Q: The target is a bacterial DUF386 domain-containing protein, or possibly one domain of it, with this sequence: MIIGTLAACERYYVLGERFRKALEFLKEHDVAAMEPGRYDIEGDDVFALVQEYVTKTIDDCTLEAHRVYADVNYVAEGFEYLGYAPLERAGTPAVEYDPKTEAAFFEKECDFILLRKGDIAIVFPEDAHMPQKRALVPATVRKVCIKVRVG

The starting design is a 72-residue minibinder: NLDALAKTPAGRKERRRILKIAIYAASQQLRLNEARLKAARESGKASPEFIRSIEDFVAYLKGFLKDVRAAL

The two are predicted to dock like this:
Amino acid sequence: MIIGTLAACERYYVLGERFRKALEFLKEHDVAAMEPGRYDIEGDDVFALVQEYVTKTIDDCTLEAHRVYADVNYVAEGFEYLGYAPLERAGTPAVEYDPKTEAAFFEKECDFILLRKGDIAIVFPEDAHMPQKRALVPATVRKVCIKVRVG
Amino acid sequence: NLDALAKTPAGRKERRRILKIAIYAASQQLRLNEARLKAARESGKASPEFIRSIEDFVAYLKGFLKDVRAAL
């Protein structure tokens, strides 16, 4: 998992061409002003999910992992905790991977990292993660999650 | 647990620090969401459900601030 900022994101272009396209999309668009929804960058290989929500208690959060996509997360407004555990620590999933959800789900045992406006988190298939977790104060979050096919 | 922190002098100092950070963060969220609410109402394009969701969160933040300030 990589934690960084949009301001320094060119460091991550070395990850590959699809990651470069995702990061350039974040730089080239006023994503904080975009309507929530799906935006294609390169068909199903690279696409953005613009999201808006109020952060949740842990009971309403999930610890999850993907197989086909990495996530390039960008916080455009607000703040949230991102939960993290490597898959080898997360162990046997509580809910097995399903291609329809593109996810497996795990027991909610992870470390938390506070993401603020301007922060990027790149989550790979080997990273179990829990998005949208409230800090002490709930927040309205605008987040762009760019799905980057790696599988 | 904030109540557990209130049992010692060092814990009370830490509790006050946490509450002051919460007041600051919640005040910023209130200003943001009051501005979002004003803009949504003035746009003429926002759904009633969207406006109501912001109104509910503004009310929550005002109650949260009242409670945290009273707890200092």

Where does it sit?

A: Its second and third helices lie against the target's strand residues E52, V54 and T140 and the loop from L136 to A139. All structures and outcomes here are computed, with nothing measured in a lab.

Q: Each design is compared with the template, the best so far. What does Q29N do?

A: It is predicted to weaken binding. Q29, on helix 2, rests against target A139 and hydrogen-bonds to the T140 backbone, whereas the variant cannot be placed reliably. Asparagine is one carbon shorter, so its amide may fall short of that backbone.

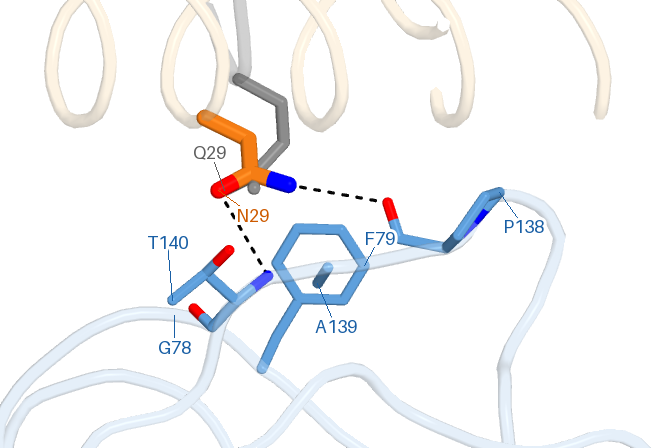
Q29N is shown with the old side chain gray, the new one orange, and target residues including A139 and T140 blue. In every panel, a dashed line is a polar contact in that particular model; the description keeps to bonds found in a majority of the models.

Q: And R36N?

A: This scores below the template. R36, on helix 2, forms a salt bridge with target E52. The new binding position is uncertain, but a short, neutral asparagine cannot replace that charge pair.

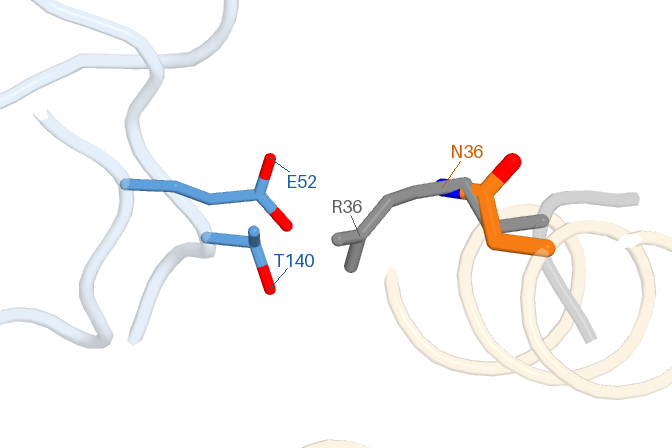
R36N is shown with target E52 and T140.

Q: What about Q29N with A39K?

A: The pair is predicted to bind worse, with no dependable pose. Binder A39 has no steady target contact to begin with, and lysine there does not make up for shortening Q29.

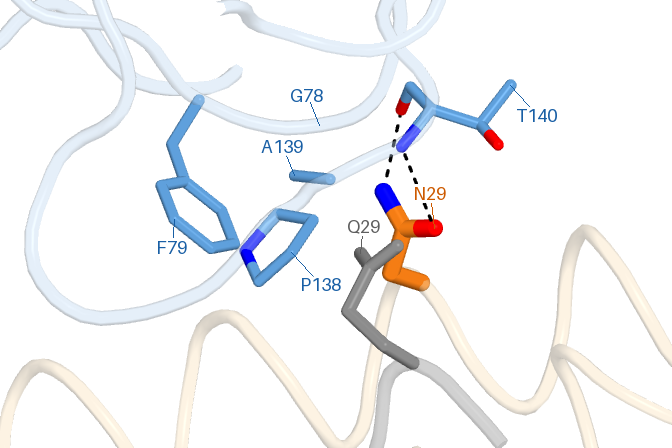
Q29N appears beside target F79, A139 and T140.

Q: How do A22T, A25Y, Q29L and Y60W fare together?

A: They are predicted to destabilize the complex. Binder A22, A25 and Y60 originally meet target L136, V137 and P138, respectively. All three grow, while leucine cannot make Q29's side-chain hydrogen bond. The resulting arrangement is unclear, and no single change can be blamed.

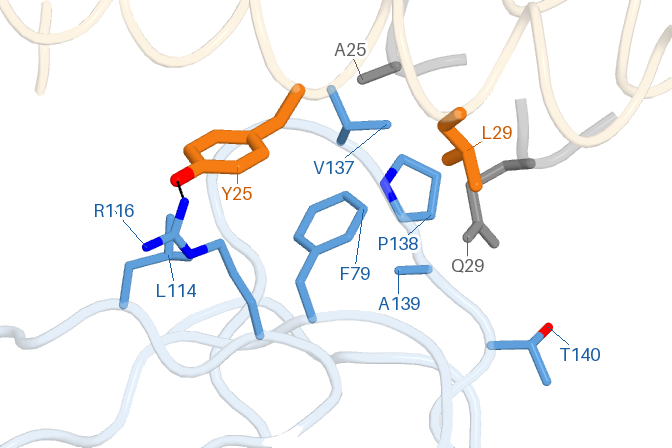
Q29L and A25Y are shown with target F79, V137, A139 and T140.

Q: And A25Y, Q29E, I54L and L72I?

A: That design scores below the template and has no reliable placement. Binder I54 and L72 have no steady target contacts to lose. Tyrosine may crowd target V137, and glutamate lacks glutamine's hydrogen-bond donor, but neither effect is isolated.

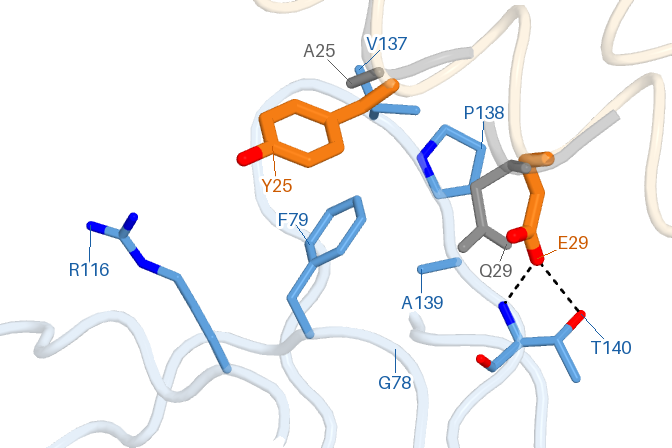
Q29E and A25Y appear near target F79, V137 and T140.

Q: What follows from A26E, Q29T, N33P and F64I?

A: Binding is predicted to weaken. In the template, Q29 and N33 hydrogen-bond to target T140, while F64 leans on target V137 and A26 grazes it. The new contacts are uncertain, though both hydrogen bonds are at risk and proline may distort helix 2.

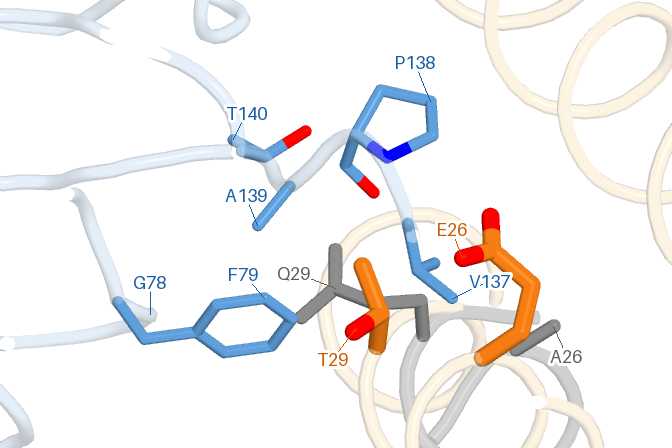
Q29T and A26E are overlaid on the template's pose, near target V137, A139 and T140.

Q: What about F50N with F57H?

A: It scores level with the template, which stays. On helix 3, position 50 loses a faint touch with target E52. F57 covers target V54, P138 and A139, while H57 keeps only P138. Binder A25 also leaves target V137, but binder L32 gains contact with target T140 and R36 hydrogen-bonds to it, perhaps compensating.

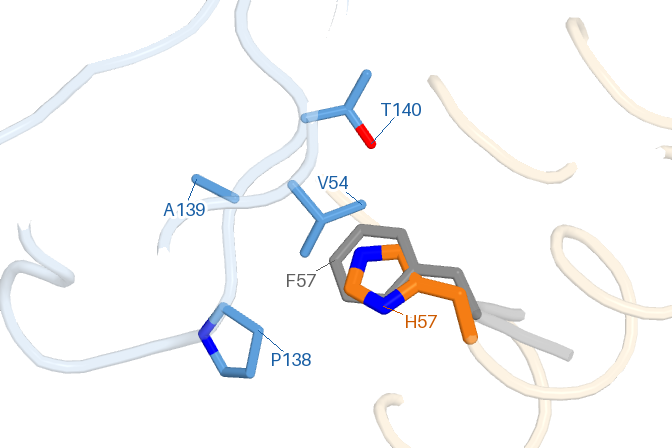
F57H is shown with target V54, P138 and A139.

Q: And F57I alone?

A: This is predicted to bind worse, and its position on the target is unresolved. Isoleucine is hydrophobic too, but it branches near the backbone and may fit the target's V54, P138 and A139 patch less well than a flat ring.

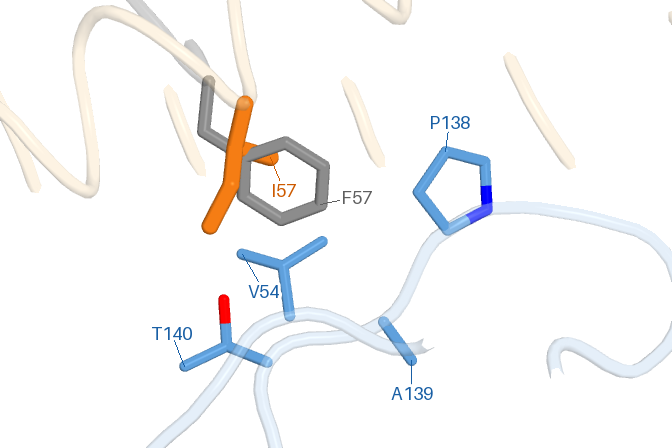
F57I appears beside target V54, P138 and A139.

Q: What do L32Y and F50K do?

A: They are predicted to strengthen binding greatly, and this design becomes the template. L32, on helix 2, has no steady contact, whereas the longer Y32 reaches target E77 and T140. K50 turns a glancing contact with target E52 into a salt bridge, and binder I18 gains contact with target L136. Both the added surface and the charge pairing plausibly help, but their shares are unknown.

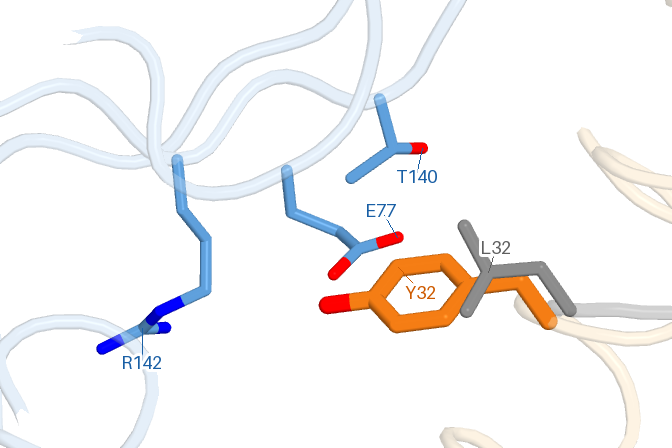
L32Y is shown with target E77, T140 and R142.

Q: How does F57W fare?

A: It scores far below the new template. No trustworthy pose replaces F57's fit against target V54, P138 and A139. Tryptophan's double ring may be too large for the space.

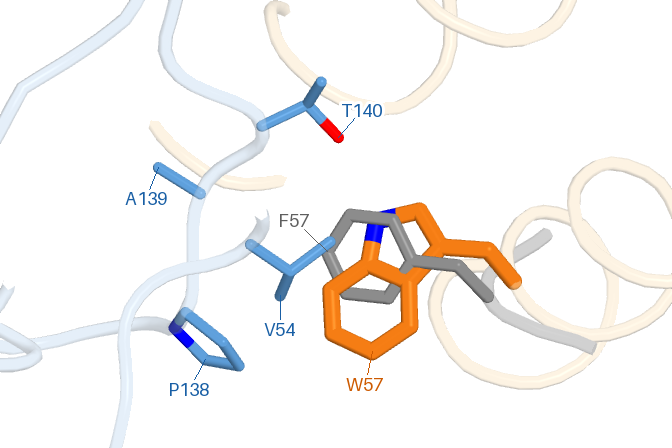
F57W appears with target V54, P138 and A139.

Q: And I18F with F57H?

A: These are predicted to destabilize the complex greatly, leaving its geometry uncertain. They alter both I18's contact with target L136 and F57's patch around target P138. Histidine is tolerated alongside F50N on the earlier template, so the bulkier F18 or the different background could matter.

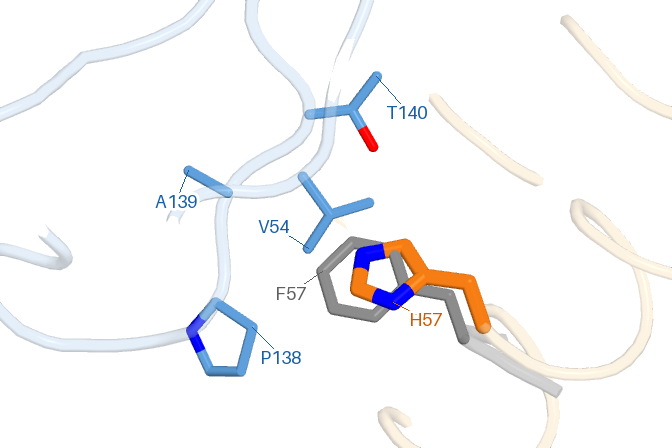
F57H is drawn against target V54, P138 and A139.

Q: What about I18A, N33Y, K50L and L61I?

A: The design is predicted to bind far worse and cannot be placed with confidence. It trims the side chain touching target L136, replaces a hydrogen-bond partner of target T140 and removes a charge paired with target E52. Binder L61 has no steady target contact. Several losses may add up.

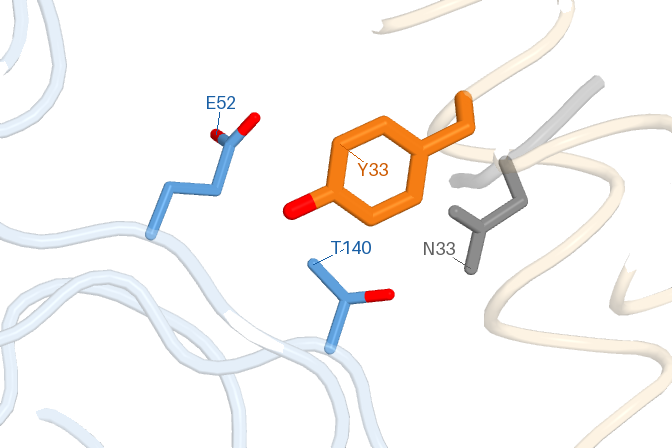
N33Y is shown with target E52 and T140.

Q: What does F64L do?

A: It is predicted to stabilize the complex and joins the template. On helix 3, leucine keeps phenylalanine's contact with target V137, while binder A25 loses its own. The smaller hydrophobic side chain may settle more easily, but the contacts do not explain the gain.

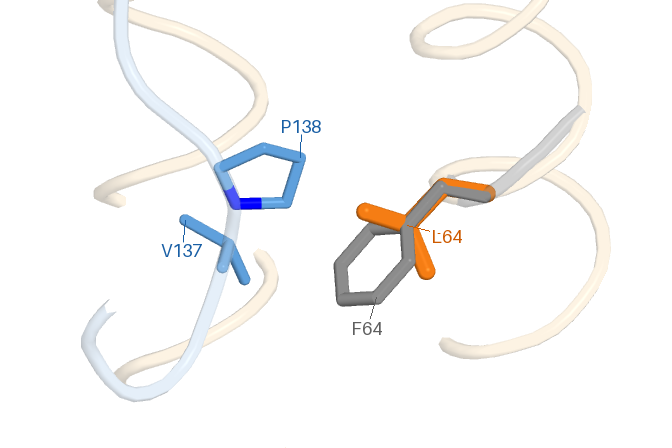
F64L appears beside target V137 and P138.

Q: And F57M?

A: Predicted binding is essentially unchanged, so the template keeps F57. Methionine holds target P138 and A139 but lets go of V54. Its flexible, unbranched chain may adapt where isoleucine and tryptophan cannot.

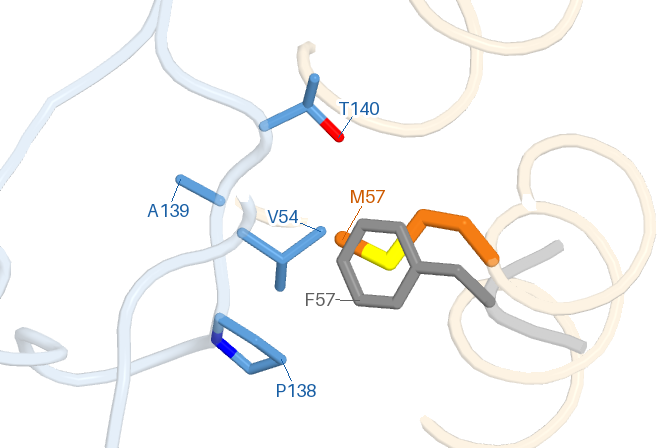
F57M is shown with target V54, P138 and A139.

Q: How about D3N, A25R, S53Q and V68L?

A: This design scores above the template, and all four changes carry forward. A25 by now touches target F79; R25 keeps that contact and adds a hydrogen bond to the target's A135 backbone. Binder K50's salt bridge with target E52, not steady in the preceding template, reappears, while binder R36 loses contact with target T140. The other three positions make no steady target contact before or after, so R25 is a plausible contributor, though it is not tested alone.

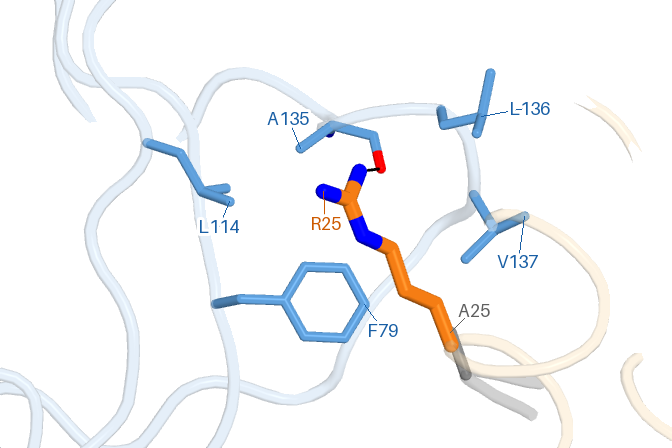
A25R appears with target F79, A135 and V137.

Q: What does A22Y do?

A: It is predicted to weaken binding sharply. A22, on helix 2, only brushes target L136 and V137. Tyrosine presses against both, but binder I18 and I21 lose their hold on L136, suggesting that the large ring props the helix away from the loop.

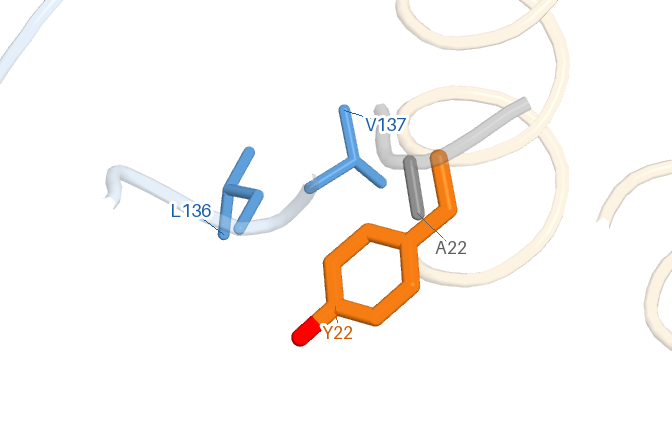
A22Y is shown with target L136 and V137.

Q: And R36P?

A: It scores far below the template, with no credible pose. Proline removes the charge that pairs with target E52 and, lacking a backbone NH, probably disrupts helix 2 as well.

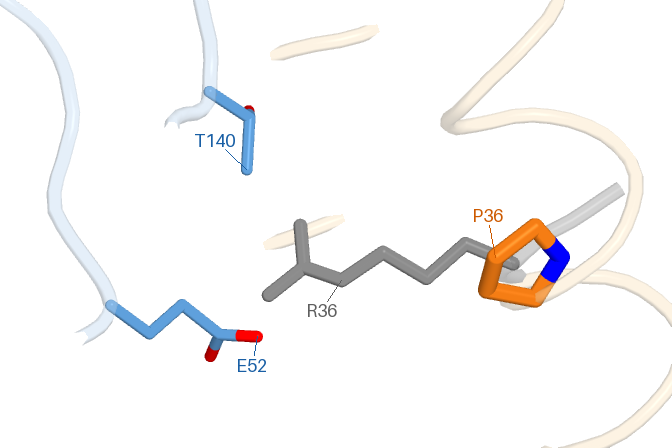
R36P is overlaid on the template's pose, beside target E52 and T140.

Q: Which design comes out best overall?

A: The one carrying D3N, A25R, L32Y, F50K, S53Q, F64L and V68L. It is predicted to bind far better than the start, with a confidently modelled interface.

Its sequence is: NLNALAKTPAGRKERRRILKIAIYRASQQLRYNEARLKAARESGKASPEKIRQIEDFVAYLKGLLKDLRAAL

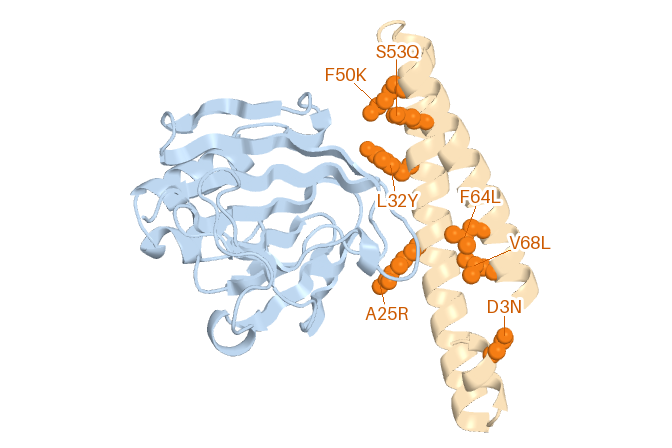
The final complex shows the target in pale blue and the binder in pale orange, with side chains that differ from the start as orange spheres.

Q: What does this target want from a binder?

A: The predictions favor polar contacts along the target's strands and hydrophobic contacts along its loop. Binder Q29 and N33 supply amides that hydrogen-bond to target T140, and the ring of Y32 lies against target E77 and T140. Positive R36 and K50 pair with target E52, while the long R25 reaches target F79 and the A135 backbone. Support for R25, Y32, N33 and K50 comes only from combined changes.

Along the loop, binder I18 and I21 cover target L136, Y60 meets target P138, and leucine is preferred to phenylalanine at 64, against target V137. Binder position 57 suits phenylalanine or methionine, with histidine tolerated in one combination.

The predictions argue against isoleucine or tryptophan at 57, a bulky ring at 22, shortening Q29, removing the charge at 36, and putting proline in helix 2.